Biochemist: The target is a HigB family toxin from a type II toxin-antitoxin system of Cyanobacteriota, and the binder is a 94-residue minibinder.

Target sequence: MHIISRKKLREFCQNYADSCDALKNWYKAANKATWDNLTQVQEVYPQAEAVGNFTVFNIKGNKYRLIVDLVYSDQIIYLKYILTHAEYDKDKWKNDPYF

Starting design: DTPAQKKETKEMTQRMGKIIFRSFKKAKGPGAPKRLYRIVIRILRKFLTASLEEAAVFMEVLLEIAKSDKAFAKVFKKVHKEFKKLYAKAKAKQ

Computed backbone of the complex, before any changes:
Amino acid sequence: MHIISRKKLREFCQNYADSCDALKNWYKAANKATWDNLTQVQEVYPQAEAVGNFTVFNIKGNKYRLIVDLVYSDQIIYLKYILTHAEYDKDKWKNDPYF
Amino acid sequence: DTPAQKKETKEMTQRMGKIIFRSFKKAKGPGAPKRLYRIVIRILRKFLTASLEEAAVFMEVLLEIAKSDKAFAKVFKKVHKEFKKLYAKAKAKQ
């Protein structure tokens, strides 16, 4: 699927060095994939969940959350937020107009 | 971004532009231009929330396609006018 934007992954990796390999692996899997539904996503990422209009991935175990707008019909993934566990629990990301 | 990263982004975006263009060329009937406009504007709005730079690259890719196809160019003219407004608004909120 087409991923927008890799820059967001690189910037997070620069600030959270232990996320780099997990984000690289996520990008590689998602870029190659042609997921049509959440069930297919969960075959690769069993912990992936739909929350509102977004899809949430666990990165580096429970340490980080990758929040995306995954549009199956367009085959595009929009990177919305990459958060620590603590930031995720504050639910501020749910204020996104596309949530 | 490095020159190599910018090239990779452009290539990925060009592939997406080709898919959109092929879908438009397969579409038949008088509604096809209107559907193309709506799809492209939906994508651009979401691009602008994720990356201003990649939204601009996508517009460059669509411009290149528009140079080679008159029917696409008519839709692109409308898309480009709306994009200028959306981009300015998104940049102001940066």

How does the starting design sit on the toxin?

Structural biologist: Its first helix pairs Asp1 and Glu8 with the target's Arg10 and Arg6, and lays Met12 and Met16 against the target's His2. The second helix covers the target's strand residues Ile4, Ile76 and Tyr78 with Ile43, Phe47 and Ala50, while Arg42 and Lys46 form salt bridges to the target's Asp74 and Asp69. From the third helix, Glu54 hydrogen-bonds to the target's Ser5. All the structures and outcomes we discuss are computed, not measured.

Biochemist: Take Asp1Pro, which removes the binder's salt bridge to the target's Arg10. Is it predicted to strengthen or weaken binding?

Structural biologist: To weaken it greatly, and the binder can no longer be placed reliably. Proline has no charge to offer arginine, so the ion pair may help anchor this end of the binder. The starting design remains the baseline.

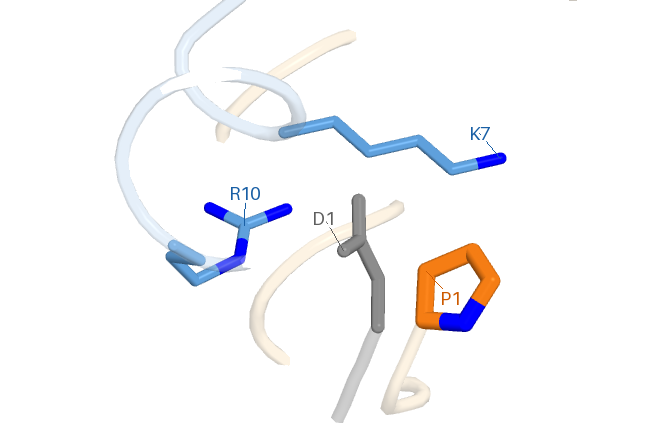
Asp1Pro near the target's Lys7 and Arg10, with the old side chain in gray, the new one in orange and target residues in blue. Each close-up shows one of several predicted models, with close polar atoms joined by dashes; some don't hold up in repeat predictions, and the text doesn't count them.

Biochemist: Ile39, in the binder's second helix, makes no consistent contact with the target. Does Ile39Arg disrupt the association?

Structural biologist: No, it is predicted to promote it. Arg39 forms a salt bridge with the target's Asp74, probably because it has the reach and charge that isoleucine lacks. The binder's Gln5 also moves from the target's Arg10 to Arg6. This design becomes the baseline.

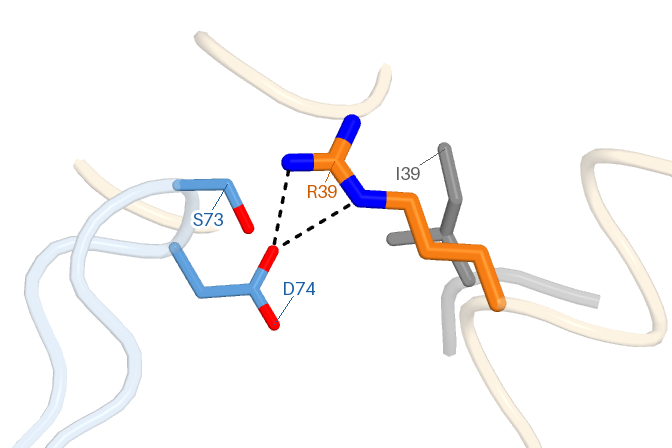
Ile39Arg beside the target's Ser73 and Asp74.

Biochemist: With Gln5 now resting on the target's Arg6, is Gln5Thr a stronger binder than the baseline or a weaker one?

Structural biologist: A weaker one in the predictions, so glutamine stays. Threonine only grazes that arginine. It is probably too short, and its branching also suits a helix less well.

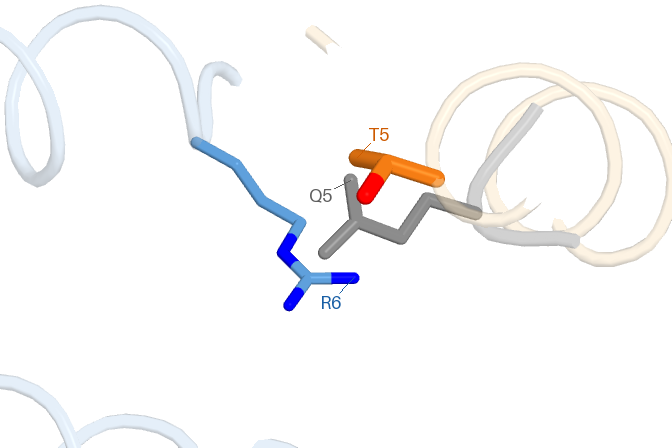
Gln5Thr next to the target's Arg6.

Biochemist: The binder's Arg45, in the second helix, just brushes the target's Tyr98. Is binding diminished by Arg45Met?

Structural biologist: No, predicted binding is about the same. Methionine meets the tyrosine just as lightly, which suggests that the positive charge contributes little. The baseline keeps arginine.

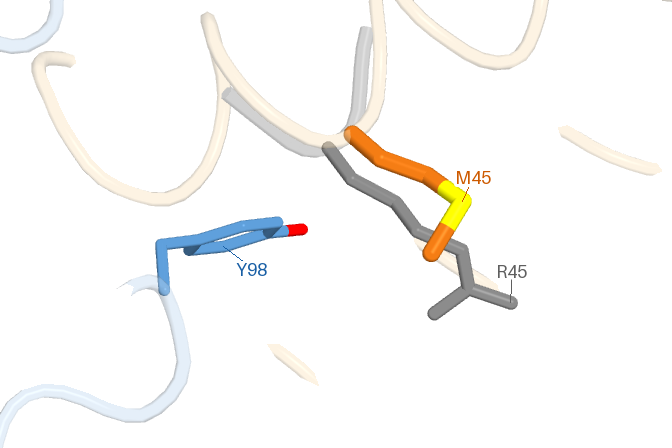
Arg45Met alongside the target's Tyr98.

Biochemist: Ile43, on the same helix, lies against the target's Asp74 and Ile76. Should Ile43Phe strengthen or weaken binding?

Structural biologist: It is predicted to weaken it severely, leaving no dependable binding arrangement. My inference is that an aromatic ring is too bulky for the space that isoleucine fills. Ile43 stays.

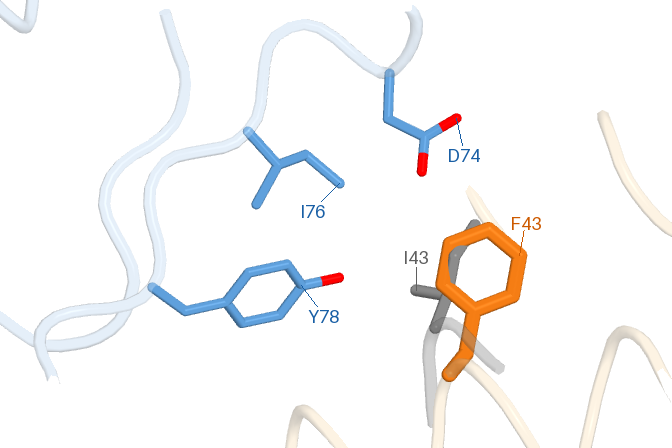
Ile43Phe with the target's Asp74, Ile76 and Tyr78.

Biochemist: Arg45Glu reverses the charge at that glancing contact with the target's Tyr98. Does it disrupt association?

Structural biologist: No, modelled association is essentially unaffected, and the baseline stands. Glutamate also just skims the ring. Positive, neutral and negative side chains fare alike here, as one would expect at the rim of an interface.

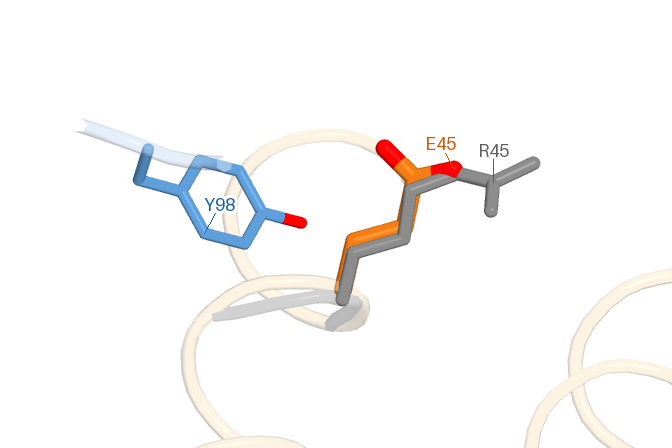
Arg45Glu near the target's Tyr98.

Biochemist: In the binder's first helix, Thr13 hydrogen-bonds to the target's His2, and Met16 sits against His2 and Ile76. Do Thr13Leu and Met16Leu together make a stronger binder or a weaker one?

Structural biologist: A much stronger one by prediction, and both join the baseline. Leu13 gives up the hydrogen bond and lightly touches the target's Ile4, while Leu16 keeps methionine's partners. Along the helix, Asp1 gains the target's Lys7, Met12 gains its Ile4, and Gln5 returns from its Arg6 to Arg10. Leucine favors helices and may seat this one better, but I cannot credit either mutation alone.

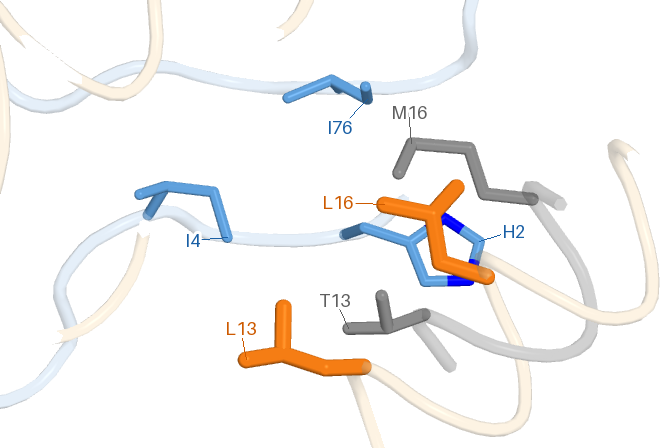
Thr13Leu and Met16Leu with the target's His2, Ile4 and Ile76.

Biochemist: The binder's Lys46 pairs with the target's Asp69 and lies along Tyr78 and Tyr98, while its neighbor Phe47 covers the target's Ile4 and Tyr78. Is binding diminished by Lys46Asn with Phe47Trp?

Structural biologist: Yes, predicted binding falls sharply, and neither is kept. No trustworthy pose emerges. Asparagine cannot make the salt bridge and tryptophan may crowd the strands, so either or both could be responsible.

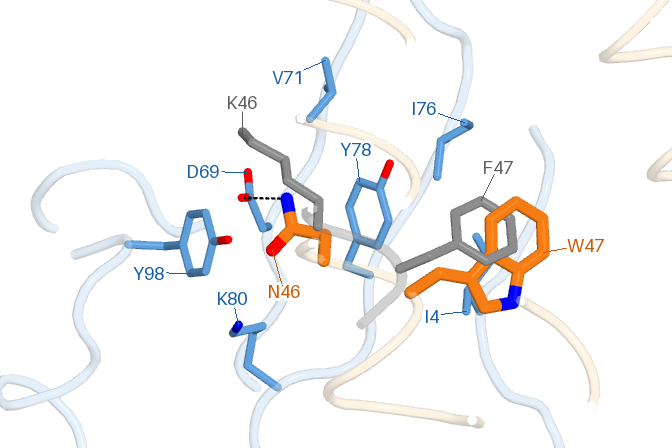
Lys46Asn and Phe47Trp among the target's Ile4, Asp69, Tyr78 and Tyr98.

Biochemist: Gln5 rests on the target's Arg10, and Ser51, in a binder loop, hardly reaches the target's Ser5. Is Gln5Tyr with Ser51Tyr predicted to strengthen or weaken binding?

Structural biologist: To weaken it greatly, so the baseline holds. Tyr5 switches to the target's Arg6. Tyr51 presses on the target's Ile4 and Ser5 and hydrogen-bonds to its Leu79 backbone, but the binder's Ala50 and Glu54 lose their packing on Ile4 and Ser5, respectively. The added bulk may displace more useful contacts, though the two effects cannot be separated.

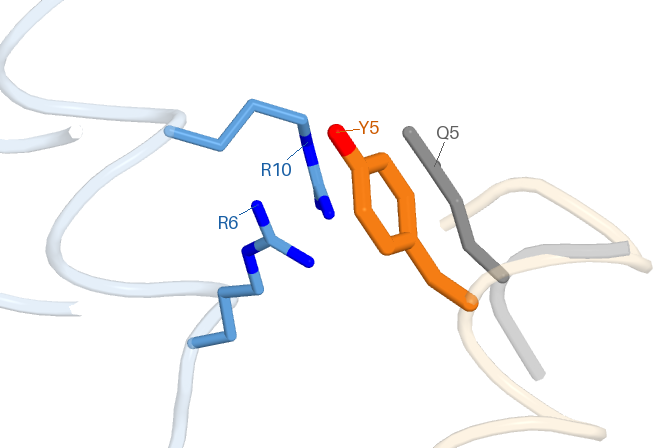
Gln5Tyr with the target's Arg6 and Arg10.

Biochemist: Gln5Glu puts a negative charge where glutamine meets the target's Arg10. Does that disrupt association?

Structural biologist: Yes, computed association is weaker, and Gln5 is retained. Glutamate does form a salt bridge with Arg10, while the binder's Asp1 loses the target's Lys7. Those contacts don't clearly explain the result.

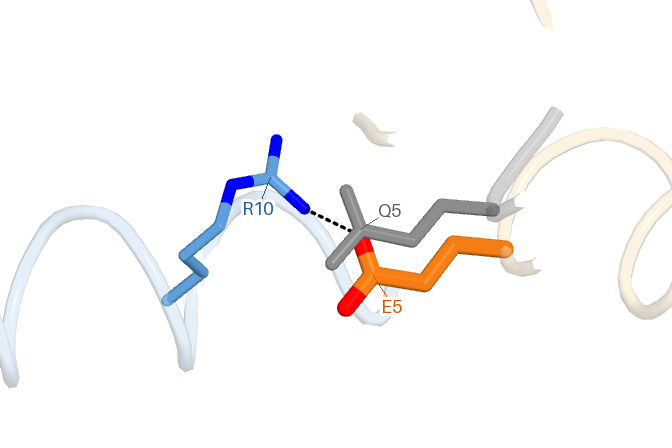
Gln5Glu beside the target's Arg10.

Biochemist: The binder's Leu13 makes only a faint contact with the target's Ile4. Is Leu13Met a stronger binder than the baseline or a weaker one?

Structural biologist: It is expected to be weaker. Methionine finds no lasting contact with the target. The less flexible leucine may support the helix better, although so small a contact change explains little. Leu13 stays.

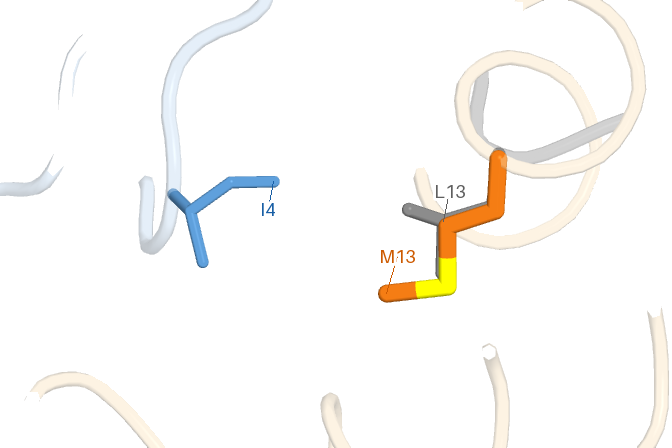
Leu13Met near the target's Ile4.

Biochemist: Ala50 ends the binder's second helix, against the target's Ile4 and Tyr78. Is binding diminished by Ala50Val?

Structural biologist: No, predicted binding is enhanced. Valine keeps both partners and also reaches the target's Ser5 and Lys8. A slightly larger hydrophobic side chain probably fills space that alanine leaves open. Val50 goes into the baseline.

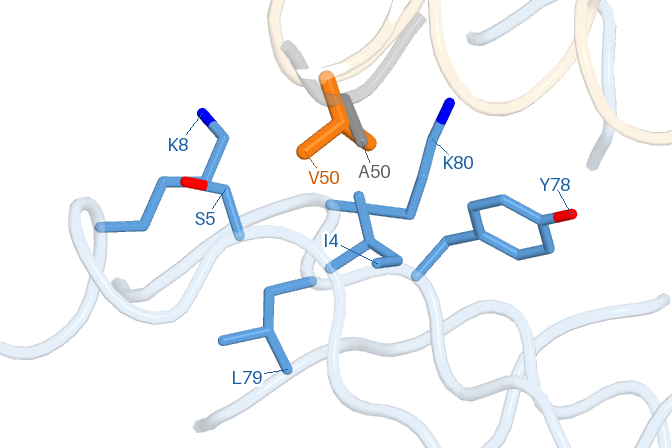
Ala50Val among the target's Ile4, Ser5, Lys8 and Tyr78.

Biochemist: Val50Met puts a longer side chain into that same space. Does the prediction have it strengthening or weakening binding?

Structural biologist: Weakening it, so valine is kept. Methionine still meets the target's Ile4 and Tyr78, but extends toward Leu79 and Lys80 instead of Ser5 and Lys8. The site seems to prefer a compact shape to a long, flexible one.

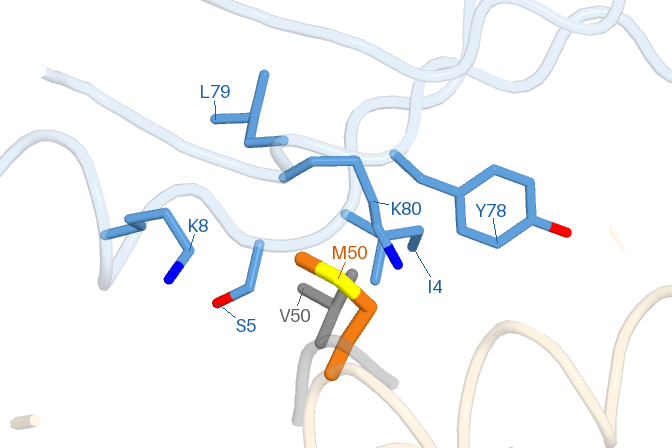
Val50Met with the target's Ile4, Ser5, Lys8, Tyr78, Leu79 and Lys80.

Biochemist: The binder's Glu54 touches and hydrogen-bonds to the target's Ser5, and Gln5 still lies on the target's Arg10. Does Gln5Glu combined with Glu54Asp disrupt association?

Structural biologist: No, predicted association is about the same, and neither is adopted. Glu5 forms a salt bridge with the target's Arg10, and Asp1 shifts its packing from the target's Lys7 to that arginine. The shorter Asp54 only skims the target's Ile4 and Ser5, while Val50 trades the target's Ser5 and Lys8 for Lys80. Why Gln5Glu hurts the earlier baseline but is tolerated here is unclear.

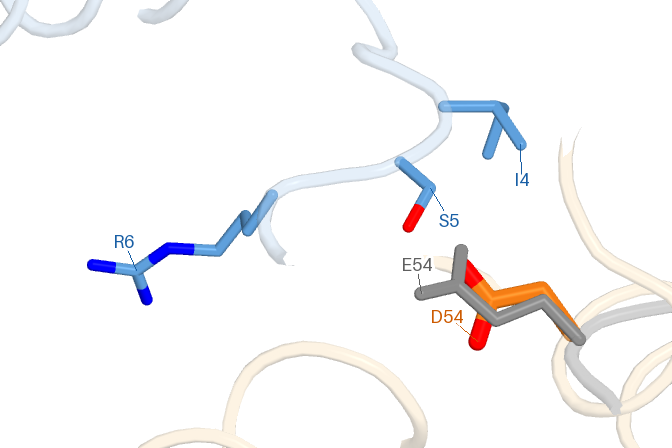
Glu54Asp near the target's Ile4, Ser5 and Arg6.

Biochemist: Lys46Tyr replaces the lysine that bridges to the target's Asp69 and lines Tyr78 and Tyr98. Is that a stronger binder or a weaker one?

Structural biologist: A far weaker one, as modelled. The binder shifts, and Tyr46 lies against the target's Ile4, Ser5, Tyr78 and Leu79, hydrogen-bonding to the backbone of all but Tyr78. The binder's Arg42 takes over the bridge to Asp69, but its first helix loses contacts with the target's His2, Lys7 and Ile76. Lysine's charged tip and slender stem probably help set the binder's position, and it stays.

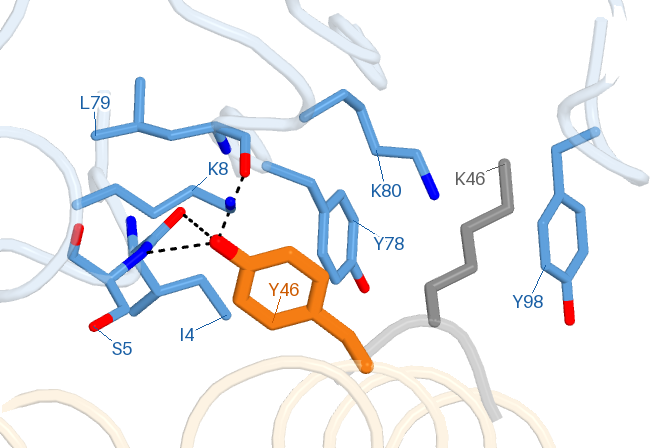
Lys46Tyr among the target's Ile4, Ser5, Tyr78, Leu79 and Tyr98.

Biochemist: Met12 covers the target's His2 and Ile4, and Glu54 holds the target's Ser5. Is binding diminished by Met12Tyr with Glu54His?

Structural biologist: Yes, the predicted loss is large, and the baseline is unchanged. Tyr12 sits against the target's His2 and Ile76 and hydrogen-bonds to its Asp74 backbone, while His54 meets the target's Ile4 instead of Ser5. Other contacts rearrange, with Leu16 leaving the target's His2 and Gln5 moving to its Arg6. The tyrosine may push the first helix out of place, but histidine could share the blame.

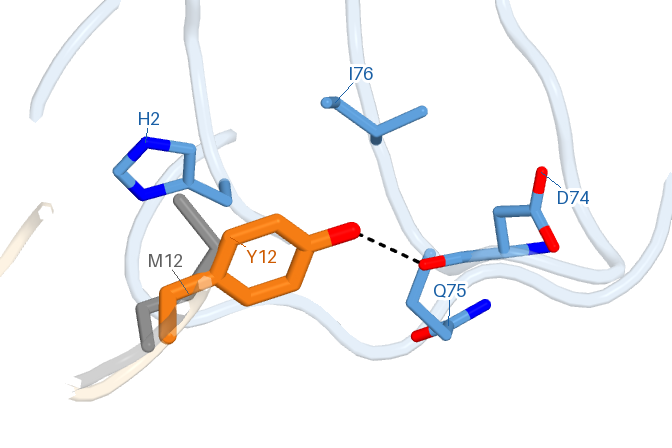
Met12Tyr near the target's His2, Asp74 and Ile76, with the old binder laid onto the new pose.

Biochemist: Glu54Ser shortens the side chain that hydrogen-bonds to the target's Ser5. Is it predicted to strengthen or weaken binding?

Structural biologist: Neither; predicted binding stays about the same, so Glu54 remains. Serine scarcely reaches the target's Ile4 and Ser5, and Val50 again exchanges the target's Ser5 and Lys8 for Lys80. The hydrogen bond appears dispensable.

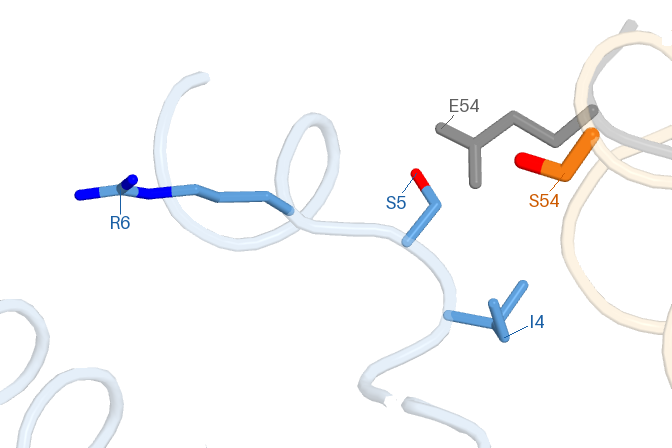
Glu54Ser beside the target's Ile4, Ser5 and Arg6.

Biochemist: Which design ranks best overall?

Structural biologist: The one carrying Thr13Leu, Met16Leu, Ile39Arg and Ala50Val. It is predicted to bind far better than the starting design, and its interface is modelled with confidence.

Its sequence is: DTPAQKKETKEMLQRLGKIIFRSFKKAKGPGAPKRLYRRVIRILRKFLTVSLEEAAVFMEVLLEIAKSDKAFAKVFKKVHKEFKKLYAKAKAKQ

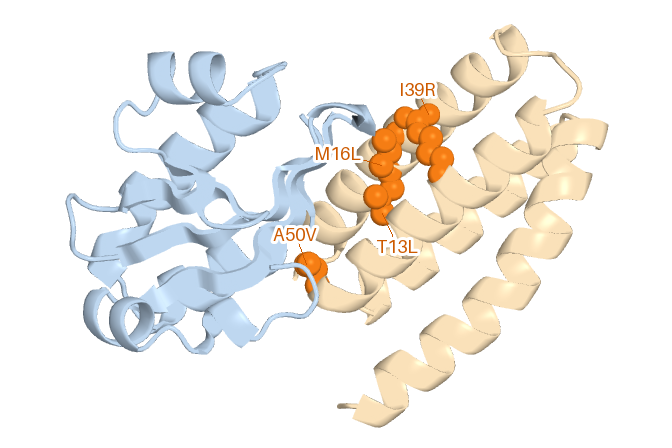
The whole final complex, with the target in pale blue, the binder in pale orange and the side chains that differ from the start as orange spheres.

Biochemist: So what does this target want from a binder?

Structural biologist: The predictions favor closely fitted hydrophobic side chains over the target's His2, Ile4, Ile76 and Tyr78. The binder supplies Met12, Leu16, Ile43, Phe47 and a compact Val50, with Leu13 alongside. Around that patch they favor complementary charges: Asp1 for the target's Arg10, Arg39 for its Asp74, and Lys46 for its Asp69. The binder's Glu8 and Arg42 add salt bridges, and Thr49 hydrogen-bonds to the target's Lys80, although no mutation tests these.

No replacement improves on glutamine at binder position 5, whereas position 45 tolerates either charge and position 54 accepts smaller polar residues. The predictions argue against removing the charges at 1 and 46, and against methionine at 13 or 50. They also warn against extra aromatic bulk at this interface: every design that introduces or enlarges an aromatic side chain, alone or with another mutation, fares far worse, even when it gains hydrogen bonds.